Nanobody variants against an anti-sigma B factor antagonist

The target was the anti-sigma B factor antagonist of Solidesulfovibrio carbinolicus. The site was a largely helical surface, with exposed hydrophobic side chains bordered by polar residues and loops. All structures and binding effects described here were computed, and none is an experimental finding.

Target sequence: MNNTNTAVTIALTGDITHANSSQWHERLLAALHDVKGLVVDAADLRMLSSAGLRMLLLLHRTAASRGQLLALASLPAAARDVMSVTGFLQHFAVYDNVEEAQKVLQAQP

Starting nanobody: QVQLVETGGGSVQAGDSLTLSCAASERLSSFNTLGWYRQVPGKEREPVAALLVGIDLINYADSVEGRFTISRDNAKNTMYLRMSSLKPEDTAVYYCAAIRFRRGRSAIVYWGQGTQVTVSS

Here is the predicted structure of the unmutated complex.
Amino acid sequence: MNNTNTAVTIALTGDITHANSSQWHERLLAALHDVKGLVVDAADLRMLSSAGLRMLLLLHRTAASRGQLLALASLPAAARDVMSVTGFLQHFAVYDNVEEAQKVLQAQP
Amino acid sequence: QVQLVETGGGSVQAGDSLTLSCAASERLSSFNTLGWYRQVPGKEREPVAALLVGIDLINYADSVEGRFTISRDNAKNTMYLRMSSLKPEDTAVYYCAAIRFRRGRSAIVYWGQGTQVTVSS
């Protein structure tokens, strides 16, 4: 049975830098395999570099190309600010918390 | 203190092109992001184009993608916004910005003075 109705959650934590962004990208891409969507739990995200922004954008494009849903939850004020001022925030579905994001993603067709 | 000086604004007709320049008092590589914003009276300032320094990733607002191009010349500490196929809806005060990210805090945004672009139908 194909479990395409599952929306999984993965925590994105710490400093997302040039040195570790590829590892995070691979990890989050692996979480997208055979699922309806992914909630990125950003509650413990401390810093999002330019490489981190690129990684999130690439992840978004991959999810969209596969018809998968992608949401960001619990963005700390600093990370939200960085995404807002760079114009990146407009590309993402953003929710106050993981519970809300999961509800919305699982309710979609 | 970081200083940004815009030039190149003016009045043009719909369909025309215009290039804005923004000279910085520091090396452009000292910032995380270089950008252009615009503001129509009564509305919030909105991002138009952002260039993520170091990885050369460019992000455009949907309303300008395909028509506007952000670029830079590091030797001159200058960034540019080439605007083509201009529409009356592009009329605004345009600001250049240089952005420095901070760990765990809001980014620091340095603004230019703004330059008016007016596009007549």
């Amino acid at each position: 049975m194909n479990n395409t109705n599952t929306a999984v959650t993965i925590a994105l934590t710490g400093d997302i830098t040039h040195a570790n962004s590829s590892q995070w990208h691979e990890r989050l891409l692996a979480a997208l395999h055979d699922v309806k969507g992914l909630v990125v739990d950003a509650a413990d995200l401390r810093m999002l570099s330019s490489a981190g922004l690129r990684m999130l954008l690439l992840l978004h494009r991959t999810a969209a190309s596969r018809g998968q849903l992608l949401a960001l939850a619990s963005l700390p004020a600093a990370a939200r600010d960085v995404m807002s001022v760079t114009g990146f925030l407009q590309h993402f579905a953003v929710y106050d918390n993981v519970e809300e994001a999961q509800k919305v993603l699982q309710a979609q067709p | 203190q970081v200083q940004l000086v815009e030039t190149g604004g003016g009045s043009v007709q719909a369909g025309d092109s215009l290039t804005l320049s923004c000279a910085a008092s520091e090396r452009l590589s000292s910032f995380n992001t270089l950008g252009w914003y615009r503001q129509v009276p009564g509305k919030e300032r909105e991002p138009v184009a952002a260039l993520l320094v170091g990885i050369d990733l460019i992000n455009y607002a949907d309303s300008v993608e395909g028509r506007f191009t952000i670029s830079r010349d590091n030797a001159k500490n200058t960034m540019y916004l080439r605007m083509s196929s201009l529409k009356p809806e592009d009329t605004a005060v345009y600001y250049c910005a240089a952005i420095r990210f901070r760990r765990g805090r809001s980014a620091i945004v340095y603004w230019g003075q703004g330059t008016q672009v007016t596009v007549s139908s």

Numbering runs sequentially along each chain, with no antibody scheme. Each variant was built on and compared with the best design so far, called the template.

The model said that L52H weakened the interface. The CDR2 leucine had rested against target S50, L53 and F88, and the histidine variant could not be placed reliably. A polar ring probably suited this mostly hydrophobic patch poorly.

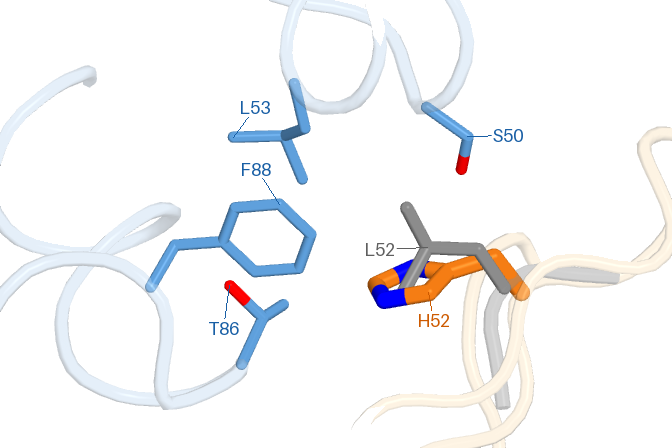
L52H beside target S50, L53, T86 and F88, with the old side chain gray, the new one orange and target residues blue. Each close-up shows one of several predicted models, with close polar atoms joined by dashes; the text goes by what most predictions agree on, which may be fewer bonds.

I99T with R103N, both in CDR3, amounted to a predicted downgrade. Binder I99 had covered target V85, while R103 had touched target M47 and formed a salt bridge with D15, close to the like charge of R46. No dependable pose emerged, and neither replacement could be blamed alone.

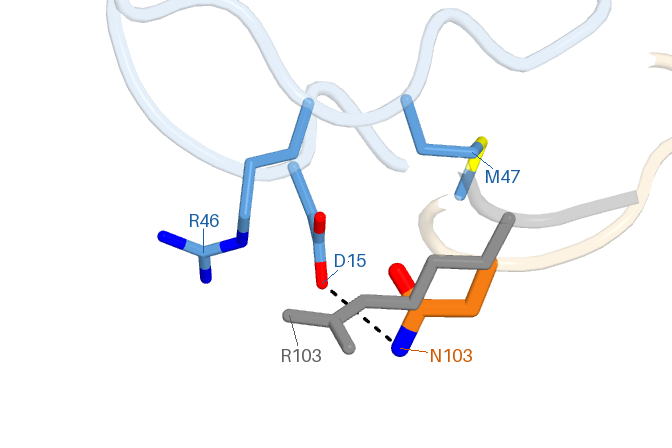
R103N beside target D15, R46 and M47.

In this binder, G54D greatly boosted predicted binding. The CDR2 glycine had made no lasting contact, whereas aspartate formed a hydrogen bond with target S50. A carboxylate is a good acceptor for a serine hydroxyl, and that bond apparently outweighed the contact lost between binder F101 and target S49. This variant became the template.

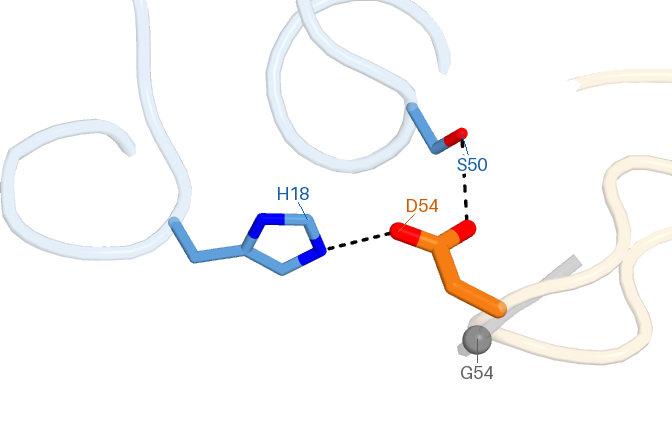
G54D beside target H18 and S50.

With I99S and V109L, modelled binding suffered. In CDR3, serine gave up most of the isoleucine's contact with target V85, while leucine settled against that same residue, which V109 had only grazed. Target T86 also exchanged binder F101 for L52 as a partner. The leucine seemingly could not make up for the missing isoleucine, though their effects were not separated.

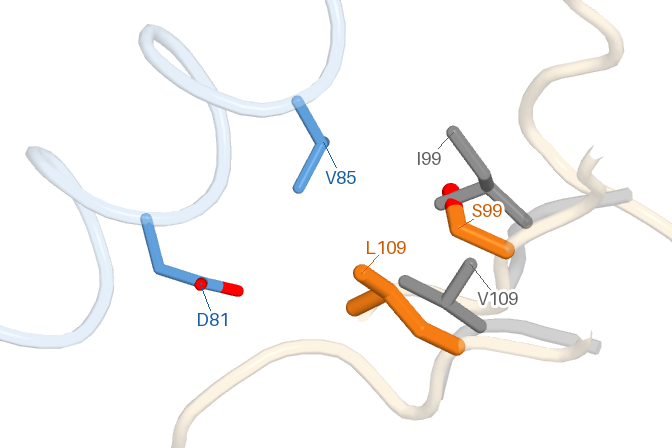
I99S and V109L beside target D81 and V85.

The variant carrying L52V and R103K showed diminished predicted binding. The shorter valine kept target F88 but no longer reached S50 or L53. Lysine, although still positive, held neither the salt bridge to target D15 nor the contact with M47. Both replacements looked conservative, yet both shed contacts.

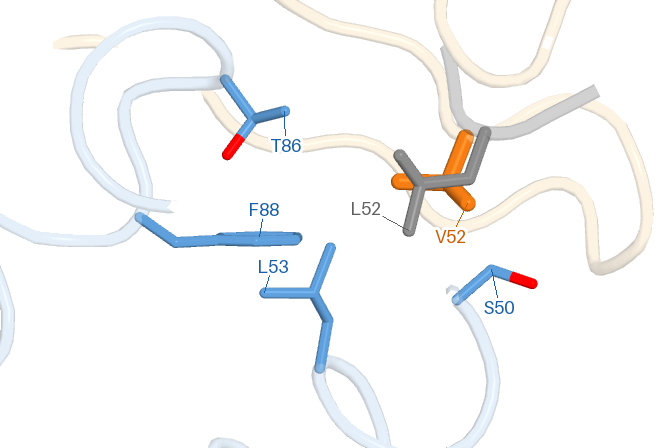
L52V beside target S50, L53, T86 and F88.

According to the model, V109I left the interface about as strong as before. Isoleucine made fuller contact with target V85 than valine had, but extra packing from this position appeared to matter little, and the template kept its valine.

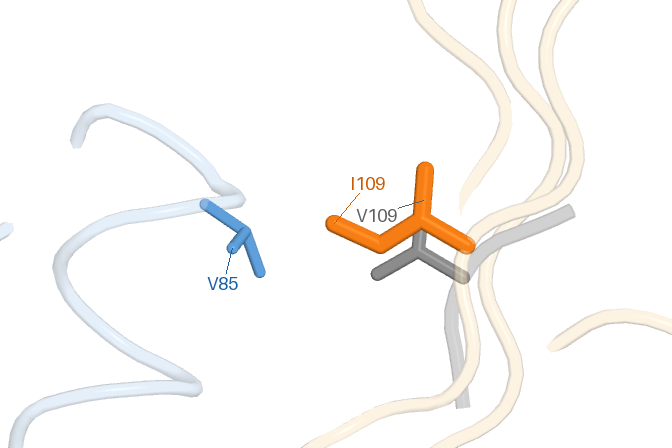
V109I beside target V85.

R105P with A107P counted as neutral for predicted binding. In CDR3, position 105 only brushed target A78 with either residue, while P107 traded a backbone hydrogen bond to target D81 for packing against D81 and V82. Binder S106 gained packing and a hydrogen bond with D81, and the backbone of binder Y60 bonded to target Q90. The added contacts did not explain the flat result, and the pair was not kept.

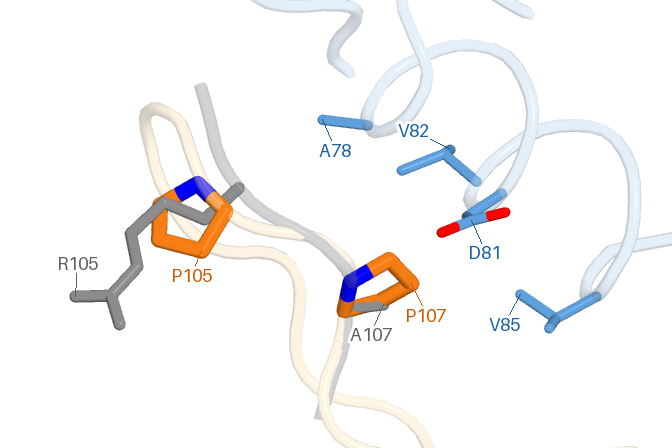
R105P and A107P beside target A78, D81, V82 and V85.

In this nanobody, R103D reduced computed binding. Aspartate lost the salt bridge to target D15 and scarcely reached M47, plausibly because D15 repelled it. Binder F101 also lost target L53, and binder A107 its bond to target D81, although binder L52 gained target T86.

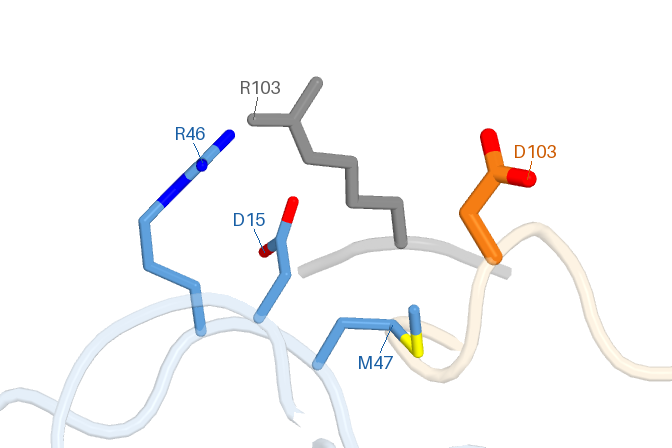
R103D beside target D15, R46 and M47.

As for F101V, predicted binding suffered. The CDR3 phenylalanine had spanned target L53, V82 and T86, whereas valine reached only V82. The broad ring was probably needed to bridge these two helical stretches.

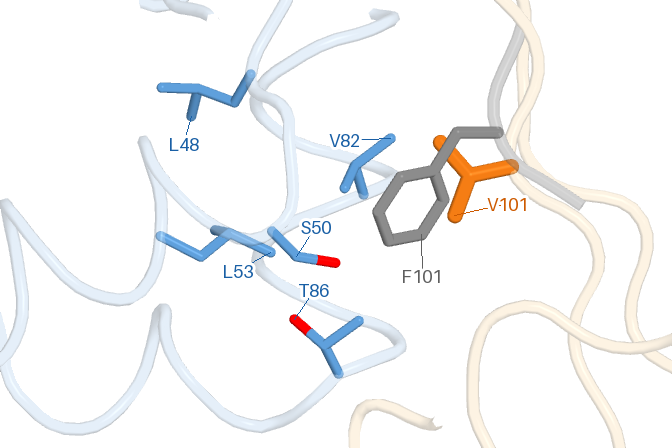
F101V beside target L53, V82 and T86.

The L57D and G104F variant had sharply diminished binding in the model. Binder L57 in CDR2 had lain against target R54 and F88; aspartate stayed on R54 and added a salt bridge, but lost F88. In CDR3, phenylalanine leaned on target R46, which glycine had only skimmed. Uncovering F88 may have cost more than the ion pair returned, or the loop may have needed glycine's flexibility.

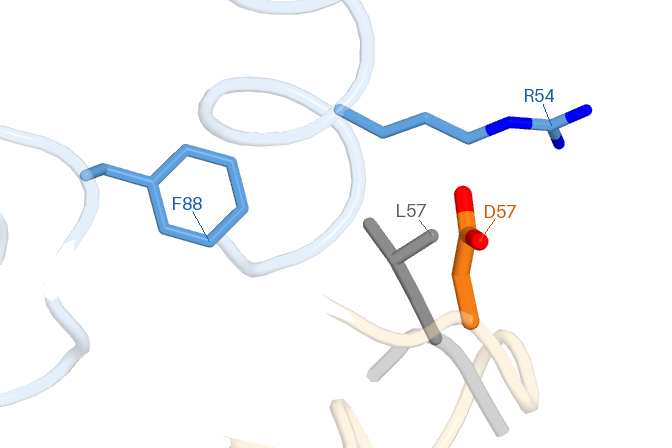
Binder L57D beside target R54 and F88.

The model found that D54N with N59M weakened the interface severely. N54 lost the hydrogen bond to target S50. Binder N59, also in CDR2, had bonded to the backbone of target T86 and G87 and to H91, while touching F88. Methionine packed against target L57, F88 and H91 but made none of those bonds. Polar anchors thus disappeared at both positions, and either loss could have mattered.

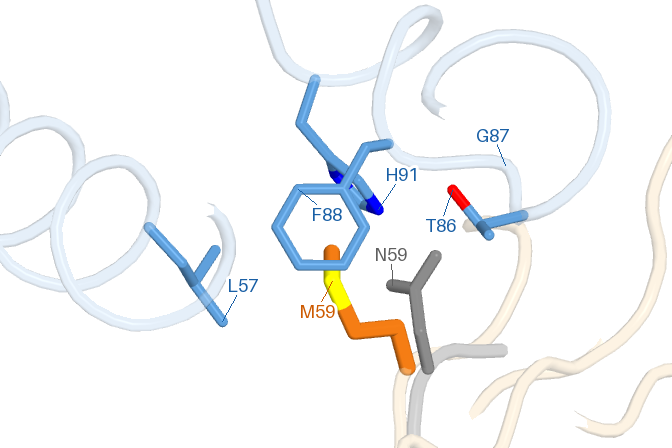
N59M beside target L57, T86, G87, F88 and H91.

N59R with S106T was a large predicted downgrade, and gave no trustworthy pose. Binder S106 had made only glancing contact with target A78 and D81. The likelier cause was therefore a long arginine disrupting the compact hydrogen bond network of N59, although neither replacement was tested alone.

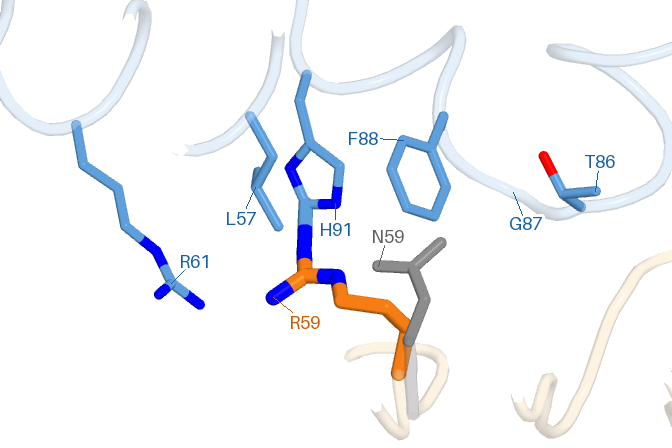
N59R beside target R61, T86, G87, F88 and H91.

On its own, A107P boosted predicted binding. Proline has no amide hydrogen, so the backbone bond to target D81 again gave way to packing against D81 and V82, and binder S106 again packed against and bonded to D81. The ring may have stiffened CDR3 in a useful shape. By comparison, R105P seemed to have cancelled this benefit earlier. A107P joined G54D in the template.

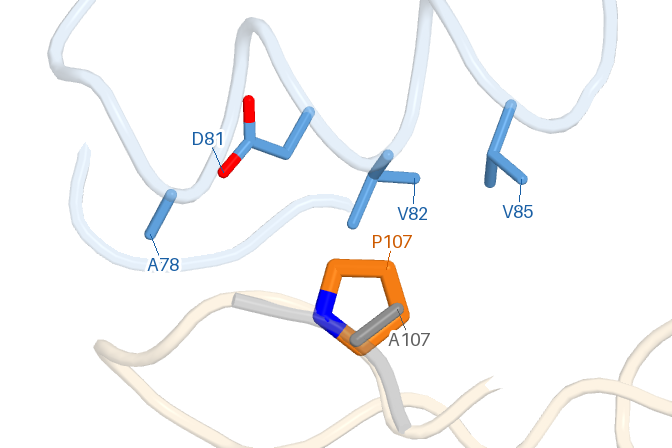
A107P beside target A78, D81, V82 and V85.

When F101S was combined with R103W, computed binding suffered. Serine lost all of the phenylalanine's contacts with target L53, V82 and T86. Tryptophan lay against target D15 and M47 without the salt bridge. Losing the ring at 101 was a plausible cause, given F101V, but the tryptophan's share remained unknown.

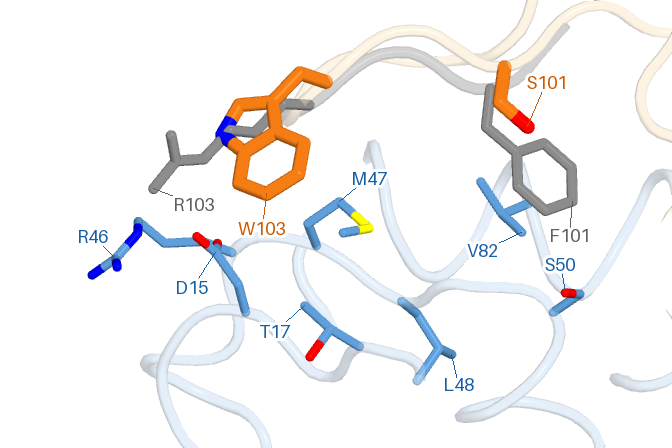
F101S and R103W beside target D15, R46, M47 and V82.

The variant with L52I and P107R showed greatly diminished predicted binding. Isoleucine kept target F88 and gained T86, but left S50 and L53. Arginine formed a salt bridge with target D81 and shifted from V82 to V85. Meanwhile binder F101 lost target L53 and T86, and binder R103 lost target M47, suggesting a wider disturbance that the new ion pair could not repay.

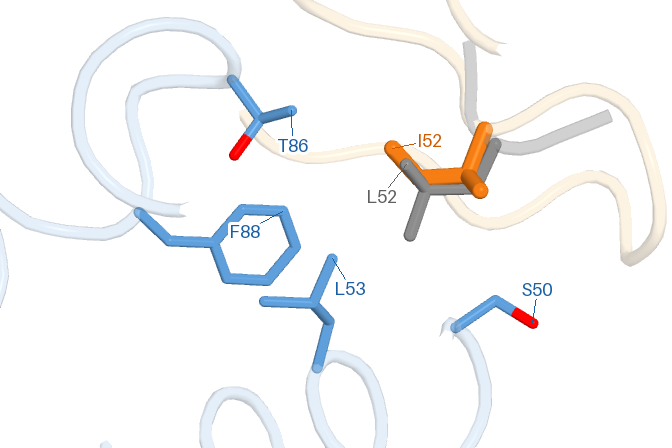
L52I beside target S50, L53, T86 and F88.

The model said that T33A with R103Y strengthened the interface. In CDR1, alanine largely withdrew from target T86, where threonine had packed. Tyrosine replaced the salt bridge to target D15 with a hydrogen bond, lay against D15 and M47, and removed the positive charge near R46. Binder L52 gained target T86, and binder V109 closed onto target V85. Relief of repulsion or easier packing around T86 could have helped, but neither replacement was isolated. Both entered the template.

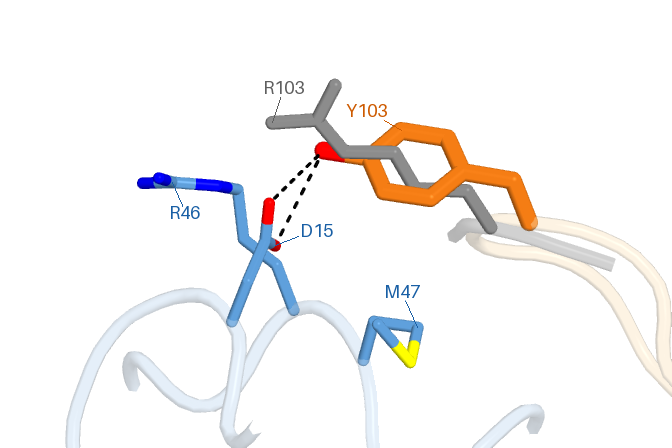
R103Y beside target D15, R46 and M47.

A33Q with F101Y came out as a steep downgrade in predicted binding. Glutamine bonded to the backbone of target V85 and pressed against T86, but tyrosine retained only target V82, losing L53 and T86. Binder L52 also lost T86, and binder I99 and V109 both lost V85. Added bulk and polarity at either position may have disrupted the hydrophobic center.

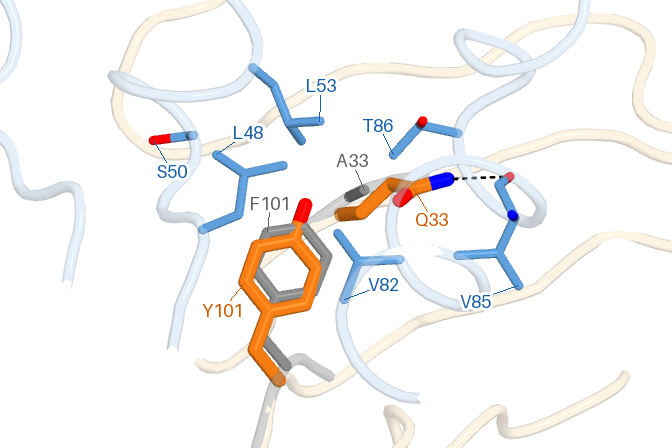
A33Q and F101Y beside target L53, V82, V85 and T86.

In this template, F101L reduced expected binding. Like valine, leucine held target V82 but missed L53 and T86. Hydrophobicity alone therefore seemed insufficient without the reach and flat shape of phenylalanine.

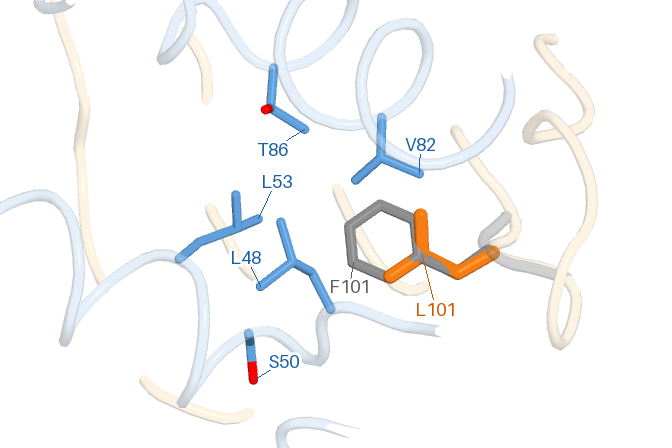
F101L beside target L53, V82 and T86.

The best design carried T33A, G54D, R103Y and A107P, and was predicted to bind far better than the start, with a confidently modelled interface.

Final nanobody: QVQLVETGGGSVQAGDSLTLSCAASERLSSFNALGWYRQVPGKEREPVAALLVDIDLINYADSVEGRFTISRDNAKNTMYLRMSSLKPEDTAVYYCAAIRFRYGRSPIVYWGQGTQVTVSS

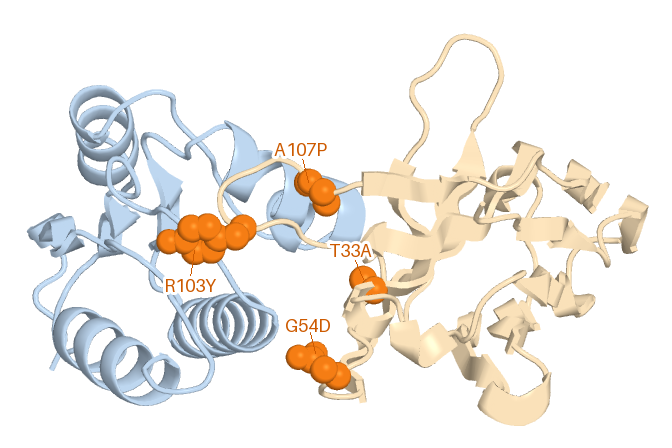
The final complex, with the target pale blue, the binder pale orange and the side chains of T33A, G54D, R103Y and A107P as orange spheres.

The predictions favored a closely fitted hydrophobic center over target L53, V82, V85, T86 and F88. On the binder, that meant phenylalanine at 101 and leucine at 52, supported by L57 and I99, whose importance was suggested only by paired replacements. Framework residues Y37 and P47, along with CDR2 residues A50 and I55, also made contact but were never varied.

Around that center, the predictions favored short hydrogen bonding side chains: aspartate at binder 54 for target S50, and asparagine at binder 59 for target H91 and the backbone of T86 and G87. Proline at binder 107 suited target D81 and V82, and tyrosine at binder 103, facing target D15 and M47, did well together with alanine at binder 33. The things to avoid were a smaller side chain at 101, histidine at 52 and an acid at 103. Variants that gained a salt bridge while giving up hydrophobic packing were also predicted to bind much more weakly.